# Side-chain requirements of a minibinder against PilF

The target is a protein annotated as the type IV pilus assembly protein PilF, or possibly one domain of it. Its binding site is mostly helical and mixes charged with nonpolar side chains.

Target sequence: MPKPGTEGSSVHRKLPKVKRVQTDDERVDEDLKVAKFYMRDDNLPGAYLRAQDAVKTQPDYSAAHYALAEIAQKMKKKDEAIAEFQTYLKLDPDGERAKEAHKALDQLK

Starting design, a 78-residue helical minibinder: QKKLKKSSKDKIKMVDYLYMRYKEVLKELKKNGKLDKEIEEKIQEIFNNFVEEVISADPGTNYESYKIIFQEALDKLQ

Structure prediction before any mutation:
């Protein structure tokens, strides 16, 4: 979901929308933010698509793999969830979510 | 690889559209006192199925017809 309009209450001078090329970092950050929102708002397939885009955009970014794994798990995509949690641990064995990733893998077996 | 990234962006736009339309329909039904658990579940199922079709579609798919078919499916529940 696009953000609600936060402009419109102030002066006439709105900057023209300059179409700027989104960086990979910005794209992935947006993807993961929207994926989290979609997970909470009952749009698991949309969250999944966003996490997939994040992984494809930055395949070495461990947080993207964790997000995809978590969403895949909620969608009952067991094999994909296992693979993505394993990839997370390969990329970031001592990461913030490593303990959770190990626990999830134990439960998915 | 680059063509897959472009196709992914089109899918993202389409899914965002489906989500927005889905939420608008739920809000409208609730406002009119027509939203119950059974209808909400049917609308969710329709939304999820269309999103899955978008996700699995071949690159270069024209999604404009999806908007029409999706709206028609939702209209039957209104």
């Amino acid at each position: 979901m696009p953000k609600p309009g936060t402009e419109g209450s102030s002066v006439h001078r709105k900057l023209p929308k300059v179409k700027r090329v989104q960086t990979d970092d910005e794209r992935v950050d947006e993807d993961l933010k929207v994926a989290k929102f979609y997970m909470r708002d009952d749009n698991l397939p949309g969250a999944y698509l966003r996490a997939q885009d994040a992984v494809k955009t930055q395949p070495d970014y461990s947080a993207a793999h964790y997000a995809l794994a978590e969403i895949a798990q909620k969608m009952k995509k067991k094999d994909e969830a296992i693979a993505e949690f394993q990839t997370y641990l390969k990329l970031d064995p001592d990461g913030e979510r490593a303990k959770e990733a190990h626990k999830a893998l134990d439960q998915l077996k | 690889q680059k063509k897959l990234k472009k196709s992914s962006k089109d899918k993202i736009k389409m899914v965002d559209y489906l989500y927005m339309r889905y939420k608008e329909v739920l809000k409208e039904l609730k406002k009119n006192g027509k939203l119950d658990k059974e209808i909400e579940e049917k609308i969710q199922e329709i939304f999820n199925n269309f999103v899955e079709e978008v996700i699995s579609a071949d690159p270069g798919t024209n999604y404009e017809s999806y908007k029409i078919i999706f709206q028609e499916a939702l209209d039957k529940l209104q």

On the target, the site includes acidic D24, D41, D42 and D53, basic R27 and R50, aromatic F37 and Y38, polar N43, and nonpolar P45 and L49. All structures and outcomes here are computed, so they describe predicted binding and not measurements. Each design makes replacements in the reference, the best binder design so far.

## 1. I12→H + K23→R + E52→V + I55→V

Binder I12 rests against target L49, R50 and D53, and binder I55 against P45, Y48 and L49. The binder's K23 pairs with target D41, while its E52 grazes P45 and M75. The modelled interface deteriorates sharply, leaving no reliable placement. Polar histidine and shorter valine may both cover target L49 poorly.

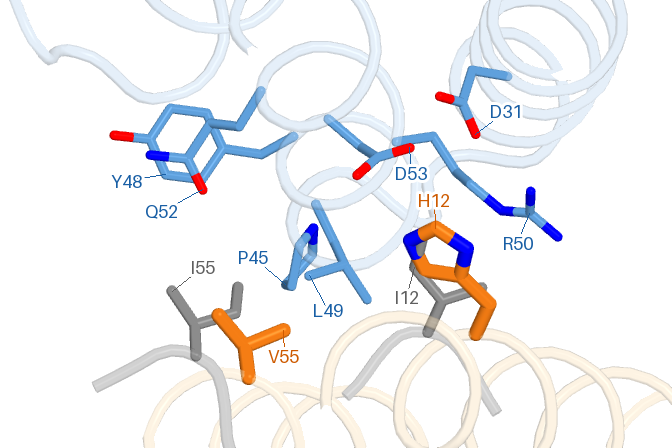
I12→H and I55→V near target P45, L49 and R50, with old side chains gray, new ones orange and target residues blue. In every panel, a dashed line is a polar contact in that particular model; only those that persist from model to model count as bonds in the text.

## 2. K11→Q + D16→E + F47→H + V51→I

Binder K11, F47 and V51 touch target L49, N43 and P45, respectively. Binder D16 hydrogen-bonds to target Y38 and forms a salt bridge with R50. Predicted affinity falls steeply, and the binding mode becomes uncertain. Glutamate keeps the charge but may overreach those partners, although the other replacements could be responsible.

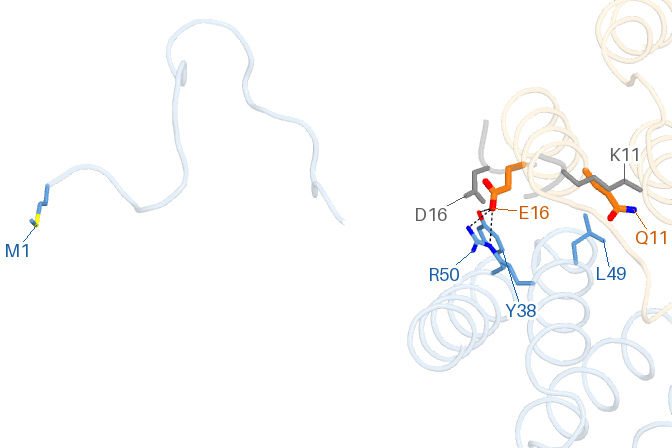
D16→E and K11→Q beside target Y38, L49 and R50.

## 3. K23→E + E52→I

Binder K23 offsets the charge of target D41, and binder E52 only brushes P45 and M75. This design is a far poorer predicted binder, with no dependable pose. Turning an attractive pair into two neighbouring acids is a plausible cause.

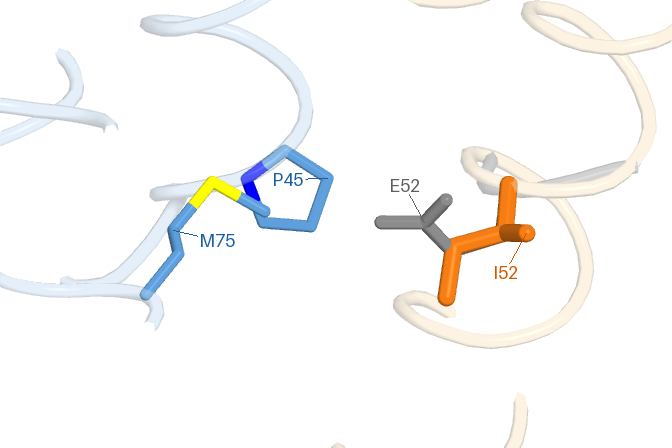
E52→I, laid onto the reference pose, near target P45 and M75.

## 4. Y19→H + K23→E

Both binder residues engage target D41, K23 by charge and Y19 by a hydrogen bond. The tyrosine also lies against target F37, Y38 and N43. The pair is predicted to destabilize the complex, and the new contacts cannot be assigned. Histidine's smaller ring may fill this patch poorly, while glutamate may again repel D41.

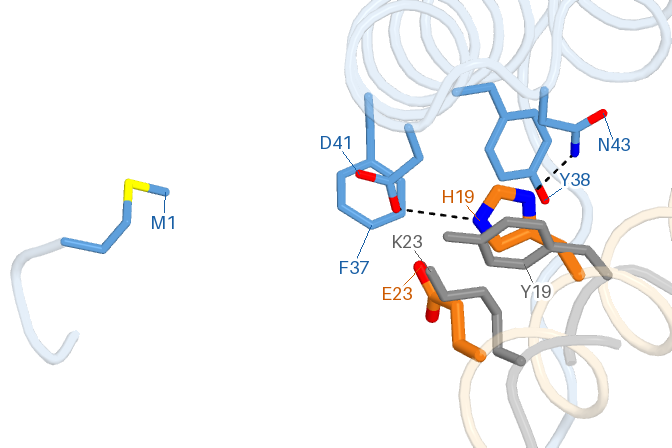
Y19→H and K23→E beside target F37, Y38, D41 and N43.

## 5. D16→N + I55→V

Binder D16 bonds to target Y38 and R50, while binder I55 covers P45, Y48 and L49. The modelled interface deteriorates greatly, and no convincing arrangement emerges. Asparagine cannot form a salt bridge and valine offers less nonpolar surface, so either modest change could matter.

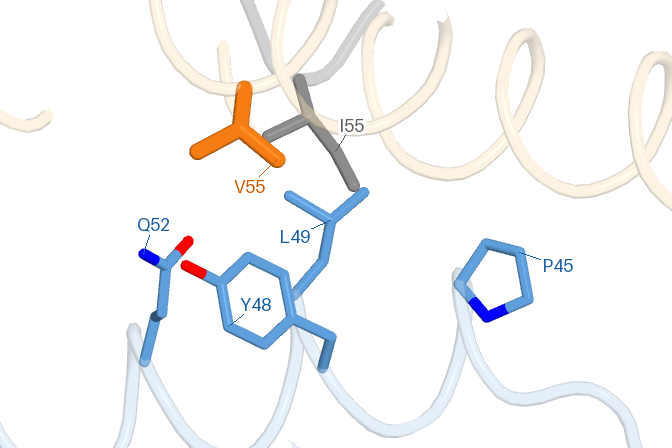
I55→V near target P45, Y48 and L49.

## 6. K5→Q + S8→T + I12→L + E52→D

Binder K5 pairs with target D24 and bonds to the backbone of R27, and binder S8 hydrogen-bonds to D53. Binder I12 contacts target L49, R50 and D53, with binder E52 at the fringe of P45. Predicted affinity drops heavily. Without a trustworthy pose, the cause among these mild-looking replacements remains unresolved.

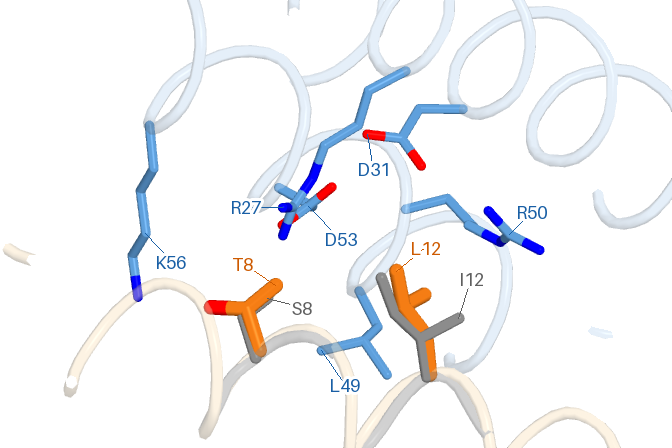
I12→L and S8→T, laid onto the reference pose, near target L49, R50 and D53.

## 7. K9→D + I46→K

Binder K9 sits close to the like charge of target R27, whereas binder I46 has no lasting target contact. The modelled interface improves, and this design becomes the reference. Binder D9 now forms a salt bridge with R27, and binder K46 stays clear of the target. Exchanging repulsion for attraction is the likely explanation, though neither replacement is tested alone.

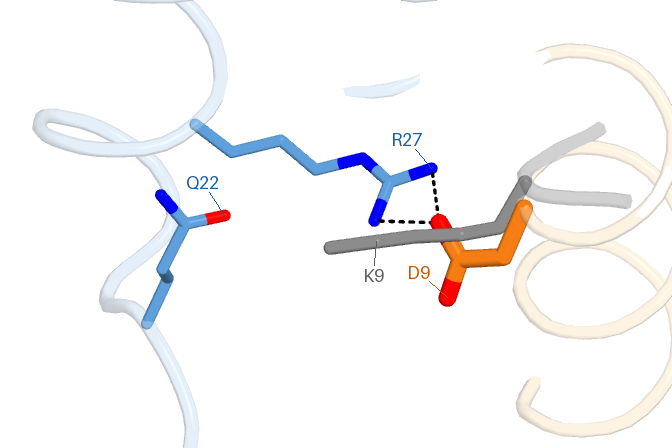
K9→D near target Q22 and R27.

## 8. V15→A + Y19→K

Binder V15 leans on target L49, and binder Y19 spans F37, Y38, D41 and N43. The result is a much poorer predicted binder whose position is undefined. Lysine could in principle pair with target D41, but it lacks a flat aromatic face, and alanine probably covers less of L49.

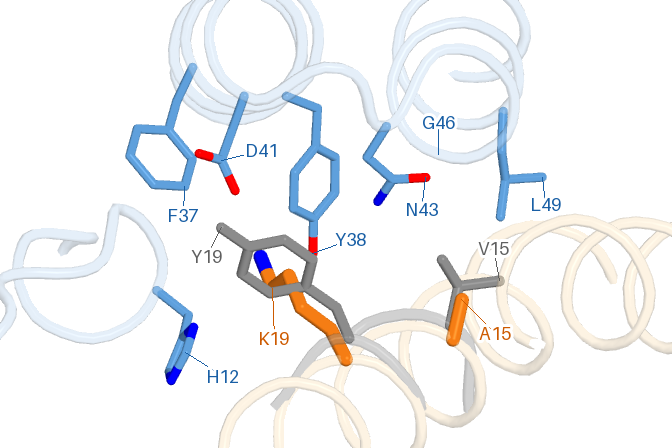
Y19→K and V15→A, laid onto the reference pose, near target F37, Y38, D41 and L49.

## 9. I12→L + E52→K

In the reference, binder I12 meets target L49, R50 and D53, and binder E52 lies against P45. Predicted affinity falls. Binder L12 keeps the same partners, but K52 has no persistent contact and binder K11 leaves target L49. Leucine's different branching may disturb nearby packing, or the lost P45 contact may be the cost.

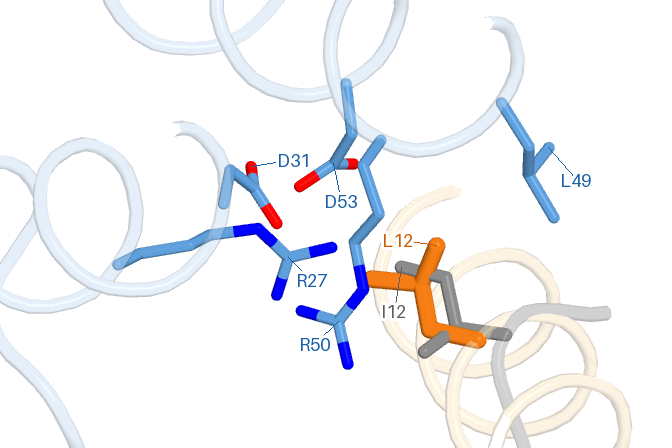
I12→L beside target L49, R50 and D53.

## 10. Q1→S + A73→E

Neither binder Q1, in the terminal loop, nor A73, in the third helix, steadily touches the target. The modelled interface is essentially unchanged, and the reference stands. The new residues also make no lasting contact, which probably explains the indifference.

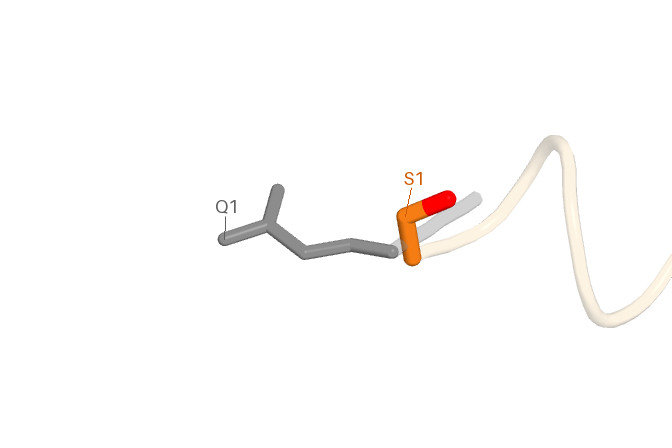
Q1→S, with no target residue close enough to be drawn.

## 11. K5→Y + D16→W

Binder K5 and D16 form salt bridges with target D24 and R50, respectively, and D16 also bonds to Y38. These replacements are predicted to destabilize the complex severely, and no pose is credible. Both remove a charge, and tryptophan may also be too bulky beside target Y38 and R50.

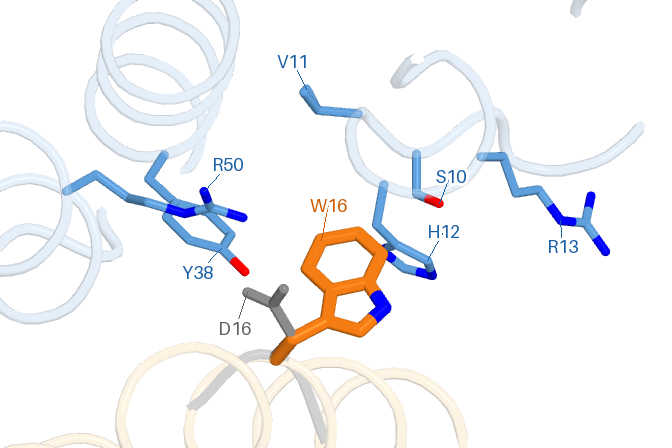
D16→W, laid onto the reference pose, near target Y38 and R50.

## 12. Y19→K + V51→L

Binder Y19 covers the target patch around F37, Y38 and D41, while binder V51 touches P45. Predicted affinity falls a long way, with the docking left uncertain. The resemblance to design 8 points toward loss of the tyrosine, without clearing the leucine.

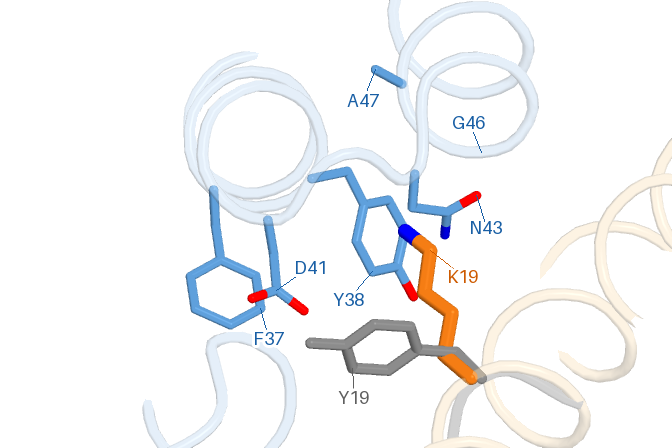
Y19→K, laid onto the reference pose, near target F37, Y38, D41 and N43.

## 13. K23→V + N48→D

Binder K23 pairs with target D41, and binder N48 makes glancing contact with P45. The modelled interface deteriorates markedly. Neither new side chain holds a target contact. Losing the salt bridge probably matters, although the added acid could also be unfavorable near this acidic part of the target.

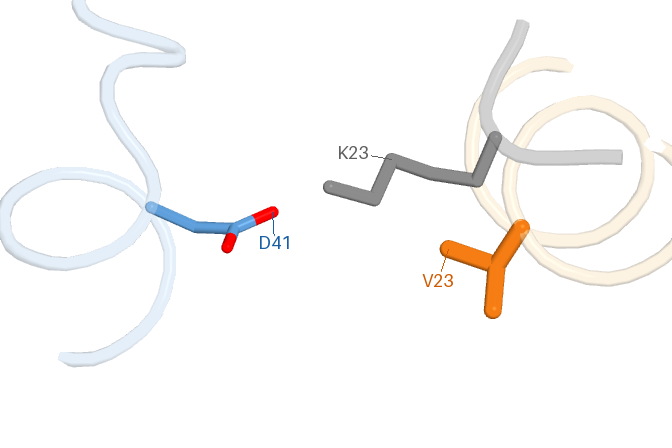
K23→V near target D41.

## 14. S8→T + V51→I

Binder S8 hydrogen-bonds to target D53, and binder V51 rests on P45. This design is a better predicted binder and becomes the reference. Binder T8 lies against D53 without the hydrogen bond, while I51 retains P45. Each adds a methyl group, which may tighten the fit. Both appeared in much poorer designs (6 and 2), showing how companion replacements can obscure an effect.

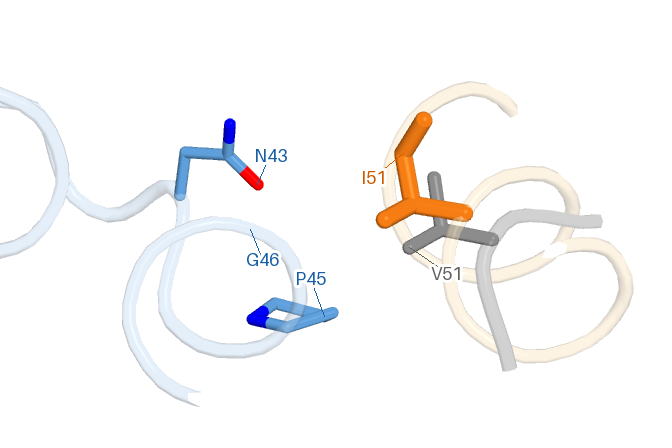
V51→I beside target N43, P45 and G46.

## 15. M20→A + L26→E + F47→A + I51→M

Binder F47 touches target N43 and binder I51 touches P45, while the binder's M20 and L26 have no steady contact. Together the replacements are predicted to stabilize the complex, and all carry forward into the reference. Binder A47 gives up N43, but M51 reaches both N43 and P45, and binder Q44 gains a hydrogen bond to the backbone of target D42. Flexible methionine may use space vacated by phenylalanine. Binder A20 and E26 remain off the interface, though an indirect contribution is possible.

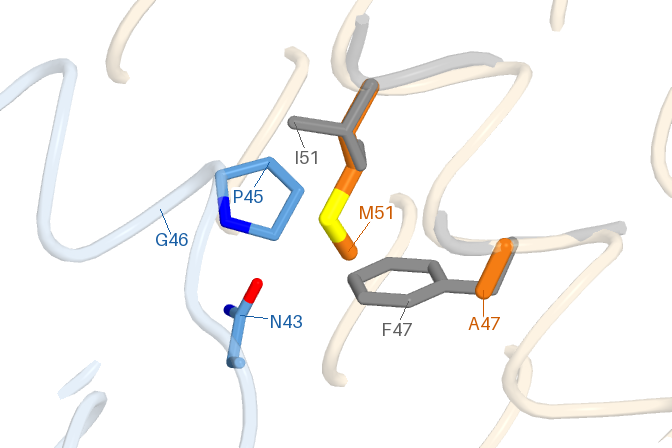
I51→M and F47→A beside target N43, P45 and G46.

## 16. D16→Y + E24→Y

Binder D16 still links target Y38 and R50, while binder E24 has no regular partner on the target. The modelled interface deteriorates drastically and cannot be placed with confidence. Tyrosine at binder position 16 can hydrogen-bond, but probably lacks the charge and compactness that suit this site.

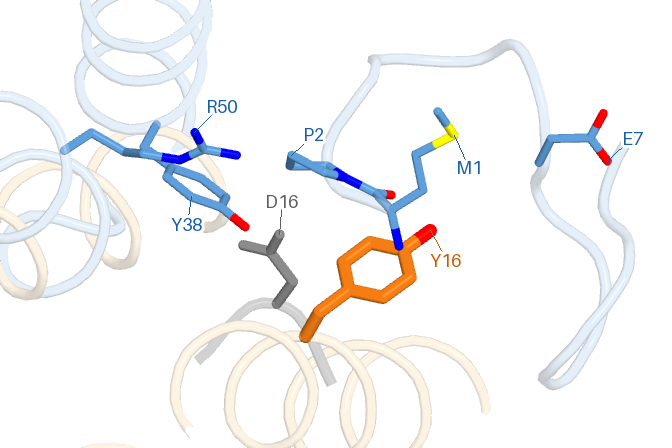
D16→Y, laid onto the reference pose, near target Y38 and R50.

## 17. I12→M + D16→M + K23→N + N48→L

Binder I12 contacts target L49 and R50, and binder N48 contacts P45. The binder's D16 and K23 form salt bridges with target R50 and D41. Predicted affinity falls sharply, with no well-defined complex. Removing both charges probably outweighs any added nonpolar contact.

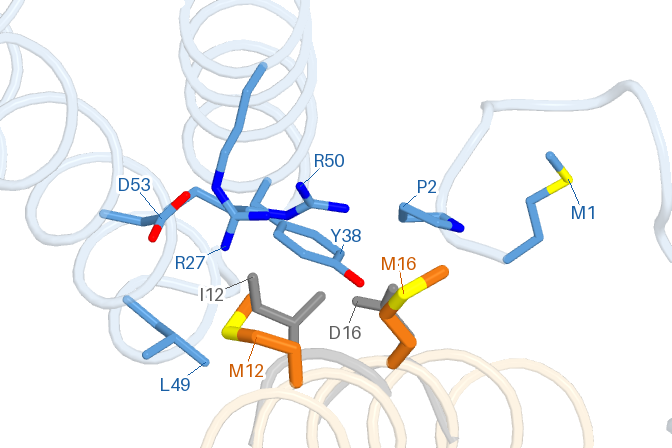
I12→M and D16→M, laid onto the reference pose, near target Y38, L49 and R50.

## What the predictions favor

Design 15 is the best overall, a far better predicted binder than the start, with a confidently modelled interface. It carries S8→T + K9→D + M20→A + L26→E + I46→K + F47→A + V51→M.

Final sequence: QKKLKKSTDDKIKMVDYLYARYKEVEKELKKNGKLDKEIEEKIQEKANNFMEEVISADPGTNYESYKIIFQEALDKLQ

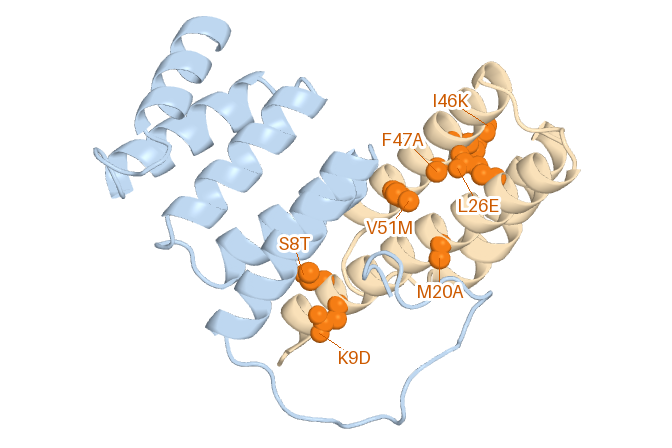
The final complex, with the target pale blue, the binder pale orange and side chains that differ from the start as orange spheres.

On the binder's first helix, the predictions favor complementary charges: D9 for target R27, short acidic D16 for R50 and Y38, and K23 for D41. Binder Y19 supplies an aromatic face for target F37 and Y38 and a hydrogen bond to D41. Binder K11, I12 and V15 cover target L49, with compact T8 beside D53.

On the second helix, they favor nonpolar M51 and I55 over target P45, flanked by binder N48 and E52. A small binder residue 47 accompanies the methionine, and binder Q44 bonds to the target's D42 backbone.

The predictions disfavor like charges facing target R27 or D41, and less nonpolar cover over L49. Every design replacing binder D16, Y19 or K23 is a poorer predicted binder, even with similar side chains. Because replacements always come in combination, these preferences remain inferences.